# A nanobody against a Paracoccus DUF6950 protein

The target is a DUF6950 domain-containing protein from Paracoccus.

Target sequence: MADRLGAFVEATASRPWDWATDNCTFWVADWALMRWGADFAARYRDRCRSEADAAALTAGGLVALVEPEIALPRKDAPAEGDIGVIEFRGRQVSAIWSGSHWLIRTPRGVAMVRARAIAIWGD

Starting nanobody, numbered sequentially along the chain: QVQLQESGGGLVQPGGSLRLSCAASGSISSISQAGWYRQAPGKQREPVAISLANGATVYAEPVKGRFTISRDNAQNKVYLQMNSLKPEDTAVYYCWLRPRGKRERSWGQGTQVTVSS

Co-folded model of the target and the binder:
């Protein structure tokens, strides 16, 4: 498990930010596809080309947007490689649990943050 | 429904090379992600290589540096170049892809690769 997450982060962290292909939610969805075989963001990838599009899609809350598409069990605590939505700087952000921190995709790369999890999914 | 067919497998000596191809047919607009799995006799399927939507590629550790995944989005084809083959690479190789707009992956039928002297 650790080798797969490390390989994923290494392969993706230096890729250019792109609201259509590589943002905080689509990055986590690529990991979910790799880990569990399903892309929970598939419906939204064609509807997001800009920051304004992302804001419109998430206007009702990121958990509300993604939870119906995630077939994984909701959890109270994360294990390494689990996915979640965290509260970060007053916003809901998609993230991957590293075993010790939440990993988030930012325009500058991947950041490790400590934050309150709003929702956690995994097997 | 999308159908996938692998080709390019066969018998090769250790140290040799093979290039696997995977052709998609049916109702497909474009490839979002794609990859290869393999299954050796008596073992579970294991991931080999993945090509992600953002163009990044991820490899299983035993094949890193020897195998290269690539794709031709215009022709809806996926490839696996396998170099420096070892007997441990003997398996049925399956391609998969996730078409744009579909949550689930579509799988191919598999192609046998045998590395033996």
């Amino acid at each position: 498990m650790a080798d797969r997450l490390g390989a994923f982060v290494e392969a993706t962290a230096s890729r250019p930010w792109d609201w259509a292909t590589d943002n905080c939610t689509f990055w986590v969805a690529d990991w979910a596809l790799m880990r569990w075989g399903a892309d929970f963001a598939a419906r939204y990838r064609d509807r997001c080309r800009s920051e304004a599009d992302a804001a419109a899609l998430t206007a009702g809350g990121l958990v509300a947007l993604v939870e119906p598409e995630i077939a994984l069990p909701r959890k109270d605590a994360p294990a390494e490689g689990d996915i979640g939505v965290i509260e970060f700087r007053g916003r809901q952000v998609s993230a991957i649990w590293s075993g010790s921190h939440w990993l988030i995709r930012t325009p500058r790369g991947v950041a490790m943050v400590r934050a309150r999890a709003i929702a956690i999914w995994g097997d | 429904q999308v159908q996938l067919q692998e080709s390019g497998g066969g018998l090769v000596q250790p140290g040799g090379s093979l290039r696997l191809s995977c052709a998609a047919s049916g109702s497909i607009s474009s490839i979002s992600q794609a990859g290869w799995y393999r299954q050796a006799p008596g073992k579970q399927r294991e991931p080999v290589a993945i090509s992600l939507a953002n163009g990044a590629t991820v490899y299983a550790e035993p094949v890193k540096g020897r195998f290269t995944i690539s794709r031709d989005n215009a022709q809806n084809k996926v490839y696996l170049q396998m170099n420096s083959l070892k007997p441990e690479d003997t398996a049925v190789y399956y391609c998969w892809l996730r078409p744009r707009g579909k949550r689930e992956r579509s799988w191919g039928q598999g192609t046998q690769v045998t590395v033996s002297s």

All structures and binding outcomes here are computed predictions, with no affinity measurements behind them.

## The loops facing target Asp30 and Asp39

Problem: In the binder's CDR2, Ala53 grazes target Asp30 and Arg45, and Gly55 grazes target Arg15. What does p.Ala53Pro + p.Gly55Ala do?

Solution: The predicted loss is large, and the mutant has no reliable binding pose. Both substitutions restrict the backbone and may distort the loop.

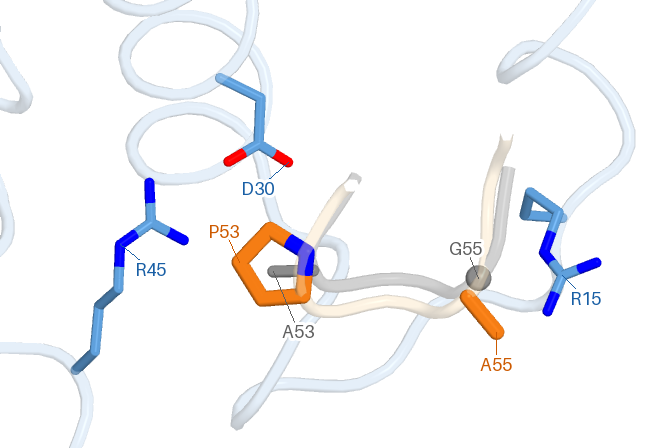
p.Ala53Pro + p.Gly55Ala near target Arg15, Asp30 and Arg45, with old side chains gray, new ones orange and target residues blue. In every panel, a dashed line is a polar contact in that particular model; only those that persist from model to model count as bonds in the text.

Problem: In CDR3, Arg98 forms a salt bridge with target Asp39 but lies near the like-charged target Arg45. How does p.Arg98Tyr fare?

Solution: The modelled interaction gets stronger, and this mutant becomes the parent sequence, the base for further substitutions. Tyr98 rests against target Leu33, Asp39 and Ala42 and hydrogen-bonds to the Asp39 backbone. Nonpolar contact and relief from repulsion probably outweigh the lost salt bridge.

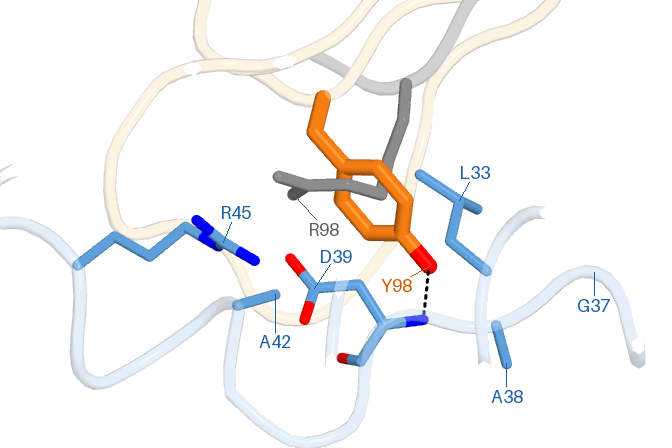
p.Arg98Tyr with target Leu33, Asp39, Ala42 and Arg45.

Problem: Gln33 in CDR1 hydrogen-bonds to target Asp30 and Asp39 and touches target Leu33. Ala56 in CDR2 meets target Ala11, Thr12 and Arg15. What comes of p.Gln33His + p.Ala56Val?

Solution: Predicted binding is about the same, so the parent sequence stays. His33 trades its bond to target Asp30 for one to Arg45, while Val56 loses target Ala11. The changes may offset each other.

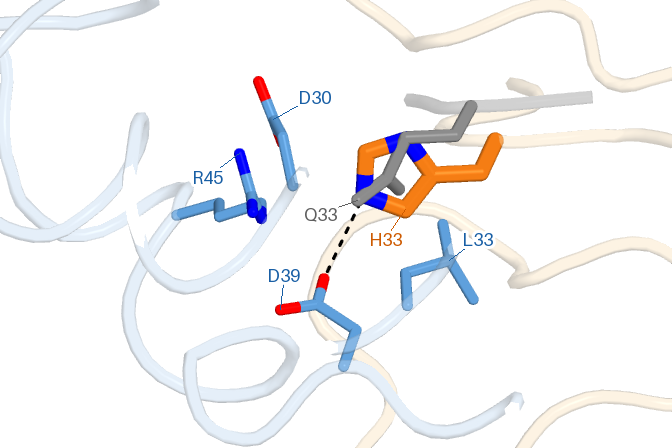
p.Gln33His with target Asp30, Leu33, Asp39 and Arg45.

## CDR2 beside target Arg15 and Thr21

Problem: Asn54 touches and hydrogen-bonds to target Arg15 and Asp22, while Thr57 only brushes target Ala11. Does p.Asn54Gly + p.Thr57Val help or hurt?

Solution: The pair is computed to be favorable and joins the parent sequence. Gly54 keeps only the backbone bond to target Arg15, and Val57 remains peripheral. The contacts do not explain the gain.

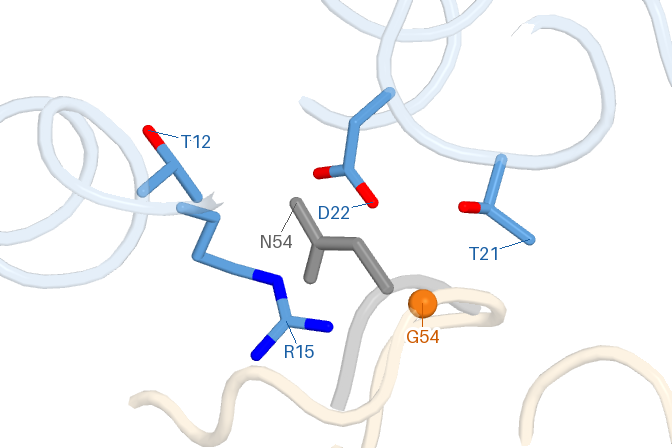
p.Asn54Gly with target Arg15, Thr21 and Asp22.

Problem: Ala53 now skims target Thr21 and Arg45, and Gly54 bonds to target Arg15 through its backbone. What about p.Ala53Arg + p.Gly54Asn?

Solution: This is expected to hurt badly, and no dependable pose emerges. Earlier parents accommodate Asn54, so suspicion falls on Arg53, a positive charge near target Arg45.

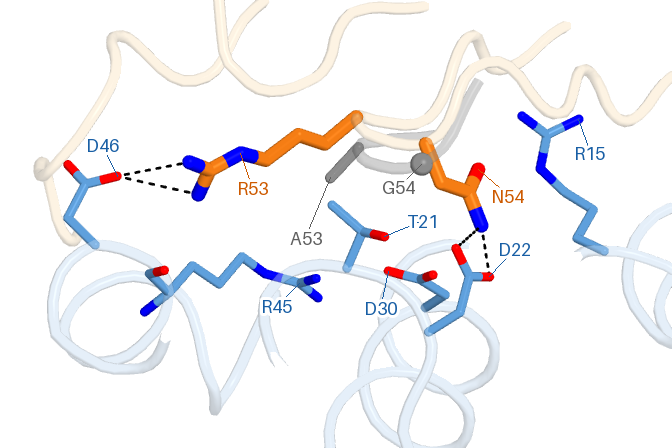
p.Ala53Arg + p.Gly54Asn with target Arg15, Asp22 and Arg45.

Problem: How does p.Ala53Tyr fare at that same spot near target Thr21 and Arg45?

Solution: The modelled interaction is essentially unchanged, and Ala53 stays. Tyr53 leans on target Thr21, so there appears to be room for a large neutral side chain, though no reward.

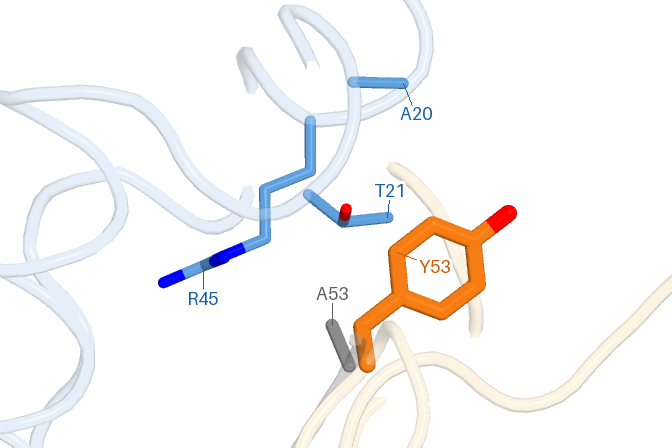
p.Ala53Tyr with target Ala20, Thr21 and Arg45.

Problem: Leu52 sits against target Phe8 and Asp30, while Gly101 in CDR3 lies at the edge of target Ala42, Arg43 and Asp46. What follows from p.Leu52Asn + p.Gly101Ser?

Solution: A large predicted loss follows, with the pose left uncertain. Asparagine may suit target Phe8 poorly, or CDR3 may need glycine's flexibility.

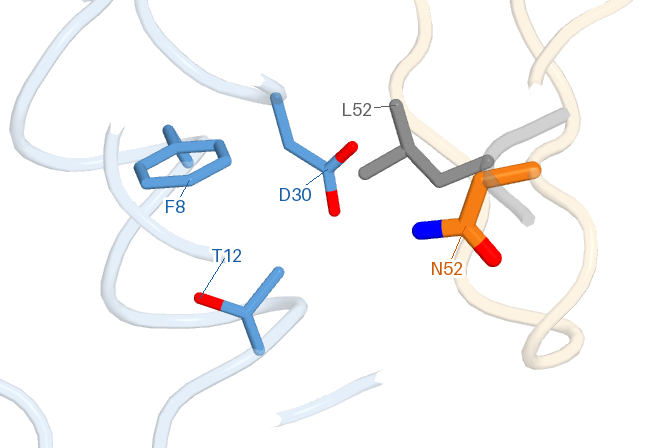
p.Leu52Asn laid onto the parent's pose, with target Phe8, Thr12 and Asp30.

## CDR3 along target Asp39 and Arg43

Problem: Lys102 grazes target Ala42 and Arg43. Arg103 touches the like-charged Arg43 and forms a salt bridge with target Glu69. What is the effect of p.Lys102Glu + p.Arg103Gln?

Solution: The pair is computed to be strongly unfavorable. Gln103 hydrogen-bonds to target Arg43 but gives up the Glu69 salt bridge, and Glu102 makes little contact. The lost bridge is a plausible cause, though the charge reversal at 102 could contribute.

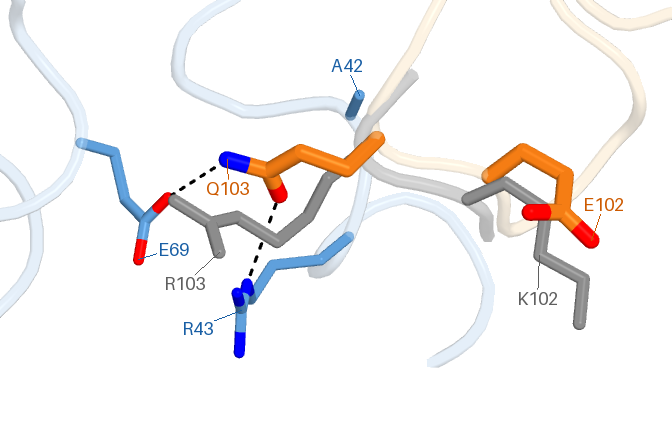
p.Lys102Glu + p.Arg103Gln with target Ala42, Arg43 and Glu69.

Problem: Gly54 has its backbone bond to target Arg15, and Tyr98 covers target Leu33, Asp39 and Ala42. Where does p.Gly54Asn + p.Tyr98Trp lead?

Solution: It brings a predicted gain and becomes the parent sequence. Asn54 recovers its hydrogen bond to target Asp22, and Trp98 adds contact with target Ala38 while giving up the bond to the Asp39 backbone. Binder Gln33 and the Ala53 backbone also gain bonds to target Asp30. Either substitution could be responsible.

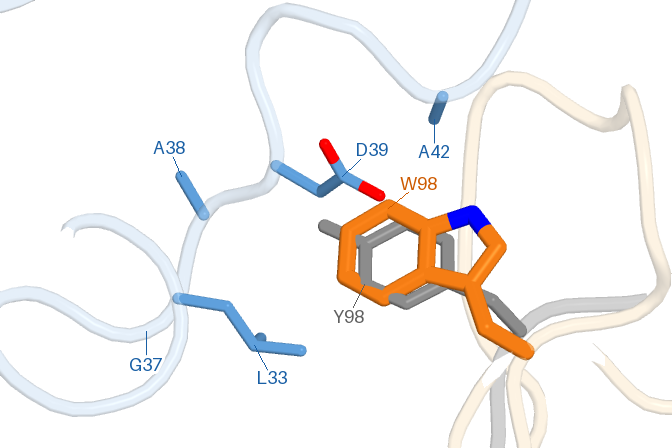
p.Tyr98Trp with target Leu33, Ala38, Asp39 and Ala42.

## Around target Asp30 and Ala11

Problem: With the Ala53 backbone now bonded to target Asp30, what does p.Ala53Arg do alone?

Solution: The modelled interaction gets much weaker, and the binder finds no convincing placement. Since tyrosine is tolerated here in an earlier parent, repulsion from target Arg45 seems a likelier cause than size.

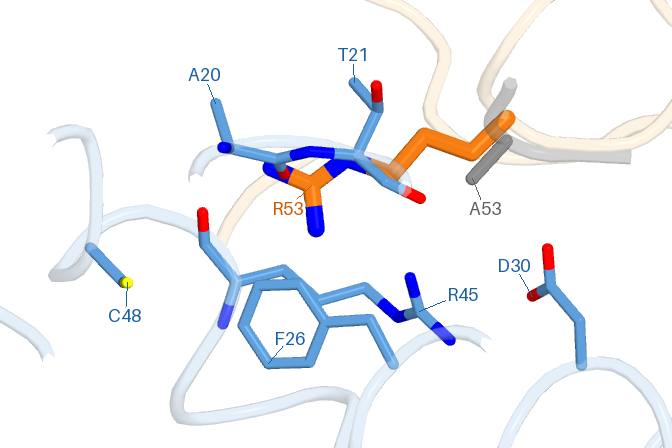
p.Ala53Arg laid onto the parent's pose, with target Thr21, Asp30 and Arg45.

Problem: Gln33 bridges target Asp30 and Asp39 beside target Leu33. How does p.Gln33His do by itself?

Solution: It is expected to hurt. His33 keeps target Leu33 and Asp39, but both it and the Ala53 backbone lose their bonds to target Asp30, which may be the cost in this parent.

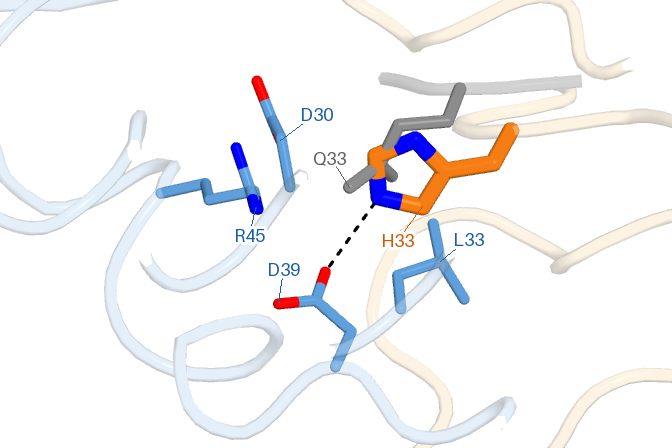
p.Gln33His with target Asp30, Leu33, Asp39 and Arg45.

Problem: Ala53 bonds to target Asp30, and Ala56 nestles against target Ala11, Thr12 and Arg15. What happens with p.Ala53Arg + p.Ala56Val?

Solution: The predicted loss is large, with no trustworthy pose. Arg53 alone does as much, so this says little about Val56.

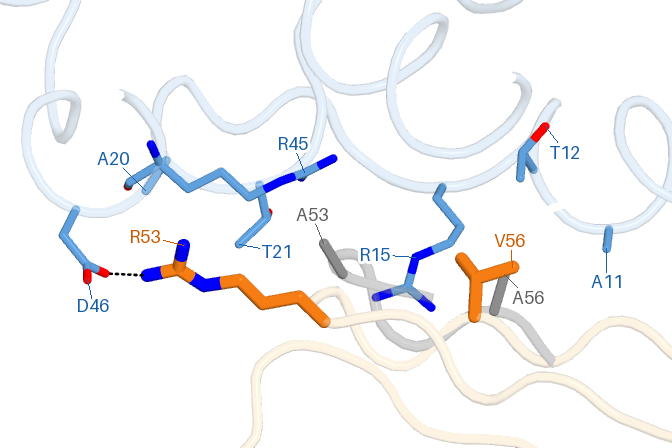
p.Ala53Arg + p.Ala56Val with target Ala11, Arg15 and Arg45.

Problem: Gly101 skirts target Ala42, Arg43, Arg45 and Asp46, and Arg103 pairs with target Glu69. What does p.Gly101Pro + p.Arg103Tyr yield?

Solution: Modelled binding weakens sharply, and the pose is unresolved. Proline could bend CDR3 out of shape, and tyrosine cannot form the salt bridge.

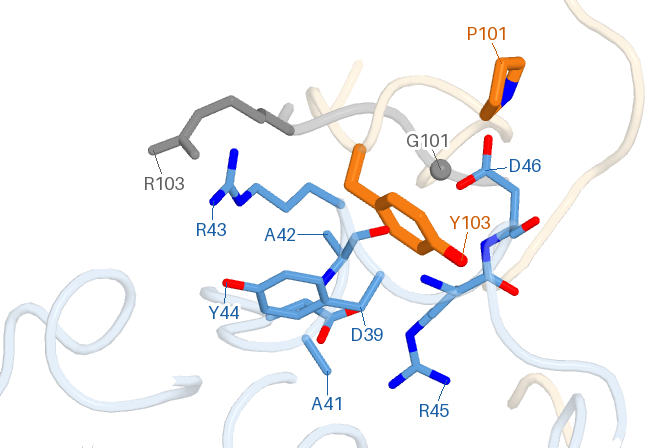
p.Gly101Pro + p.Arg103Tyr laid onto the parent's pose, with target Ala42, Arg43 and Asp46.

Problem: Ala56 lies against target Ala11, Thr12 and Arg15. What does p.Ala56Val do on its own?

Solution: It is computed to be unfavorable. Val56 loses target Thr12, binder Leu52 loses target Phe8, and binder Gln33 loses its bond to target Asp30. The branched side chain may nudge the loop out of place, although it is tolerated alongside His33 in an earlier parent.

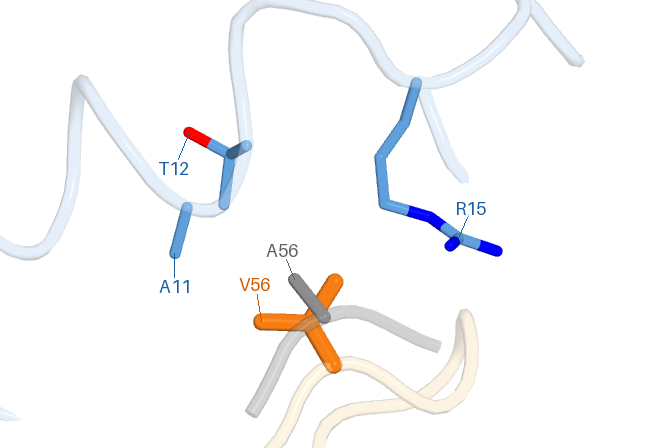
p.Ala56Val with target Ala11, Thr12 and Arg15.

## CDR2 and CDR3 from target Phe8 to Glu69

Problem: Leu52 contacts target Phe8 and Asp30, and Gly101 passes near target Asp46. How does p.Leu52Ile + p.Gly101Asp turn out?

Solution: A large loss is predicted, without a credible pose. Isoleucine branches closer to the backbone and may fit poorly, or Asp101 may be repelled by target Asp46.

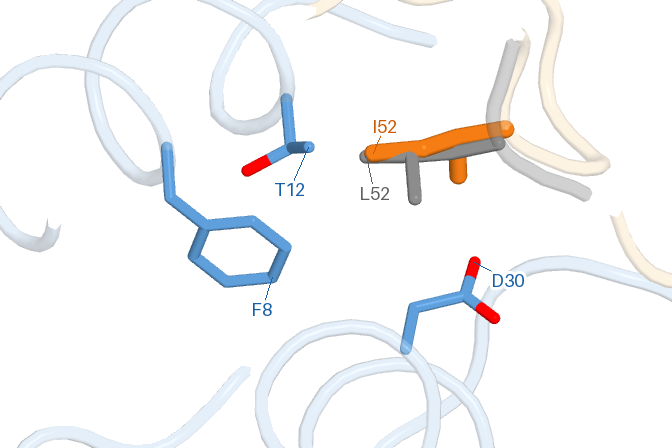
p.Leu52Ile laid onto the parent's pose, with target Phe8, Thr12 and Asp30.

Problem: The Ala53 backbone holds target Asp30, and Arg103 holds target Glu69. What results from p.Ala53Thr + p.Arg103Tyr?

Solution: The combination is expected to hurt greatly, and the binder's position becomes uncertain. Removing Arg103 is a recurring suspect, but Thr53 is not tested separately.

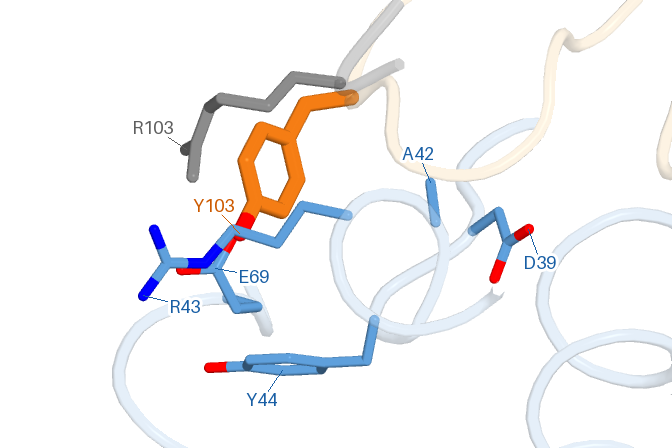
p.Arg103Tyr laid onto the parent's pose, with target Asp39, Arg43 and Glu69.

Problem: Ala56 meets target Ala11, Thr12 and Arg15, while Gly101 borders target Asp46. What of p.Ala56Pro + p.Gly101Asp?

Solution: This is computed to be very unfavorable, again with no settled pose. Proline may strain CDR2. Every mutant replacing Gly101 shows a large predicted loss, but each carries another substitution too.

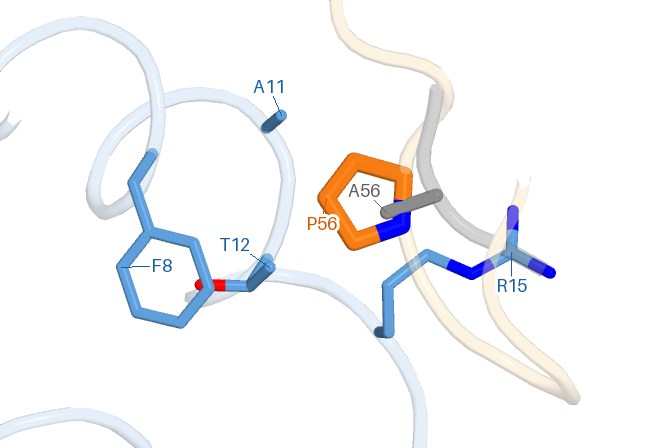
p.Ala56Pro laid onto the parent's pose, with target Ala11, Thr12 and Arg15.

Problem: Arg103 reaches past target Arg43 to Glu69. What does p.Arg103Asn do alone?

Solution: The modelled interaction gets far weaker and has no reliable geometry. This isolates position 103, suggesting that arginine's reach and charge matter more than its repulsion from target Arg43.

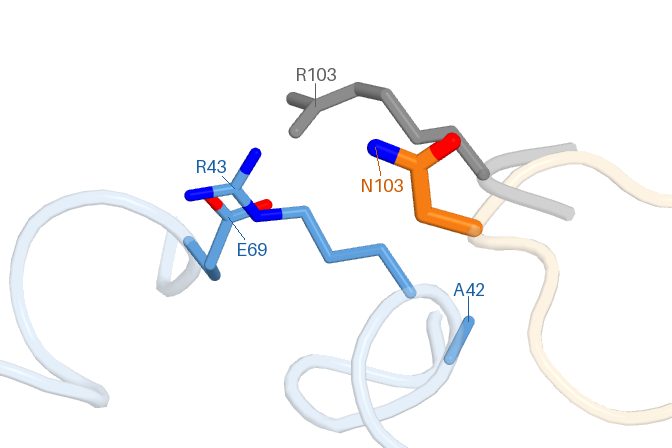
p.Arg103Asn laid onto the parent's pose, with target Ala42, Arg43 and Glu69.

Problem: Gln33 bonds to target Asp30 and Asp39, and Trp98 spans target Leu33, Ala38, Asp39 and Ala42. What does p.Gln33His + p.Trp98Ile bring?

Solution: It brings a predicted gain, and both substitutions are kept. His33 touches target Leu33 and bonds to Asp39, while Ile98 touches only Leu33. Elsewhere, binder Val58 gains target Ala7 and Phe8, and binder Arg100 regains a salt bridge with target Asp46, though a few CDR2 contacts disappear. Since His33 alone is a predicted loss, the smaller Ile98 may let the binder settle differently, but it is not tested without His33.

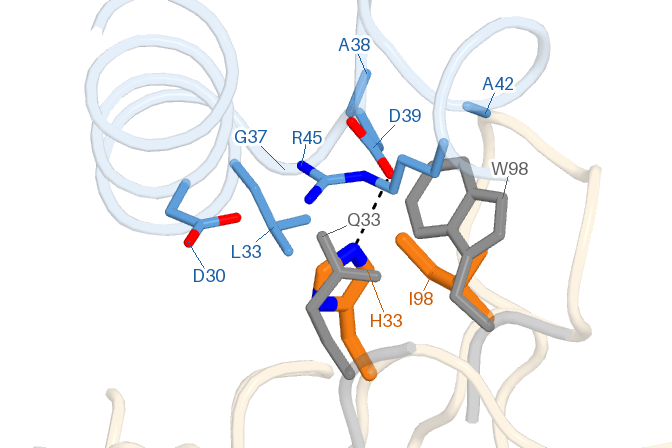
p.Gln33His + p.Trp98Ile with target Asp30, Leu33 and Asp39.

## What the target wants

That last mutant is the best design, predicted to bind far better than the start and with a confidently modelled interface. Its net changes are p.Gln33His + p.Thr57Val + p.Arg98Ile.

Final sequence: QVQLQESGGGLVQPGGSLRLSCAASGSISSISHAGWYRQAPGKQREPVAISLANGAVVYAEPVKGRFTISRDNAQNKVYLQMNSLKPEDTAVYYCWLIPRGKRERSWGQGTQVTVSS

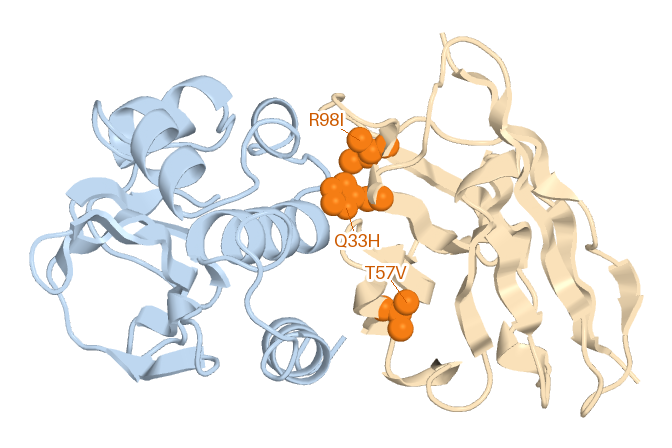
The final complex, with the target pale blue, the binder pale orange and side chains that differ from the start as orange spheres.

The predictions favor a nonpolar center with polar anchors around it. Binder position 98 does better with an uncharged, hydrophobic side chain against target Leu33 than with arginine. Binder Ile50 and Val58 extend that contact over target Met34, Ala7 and Phe8, though neither is varied here. Position 33 supplies a hydrogen bond to target Asp39, and whether glutamine or histidine is preferred seems to depend on its neighbors.

At the edges, the models favor keeping Arg103 for target Glu69. Binder Arg100 pairs with target Asp46, and Asn54 bonds to target Arg15 and Asp22, although a mutant with Gly54 also fares well. Position 56 is best left as a small alanine.

The predictions argue against arginine at binder position 53 and against neutral replacements for Arg103. They also suggest leaving Leu52 and Gly101 alone and keeping proline out of these loops, though that evidence comes only from paired substitutions.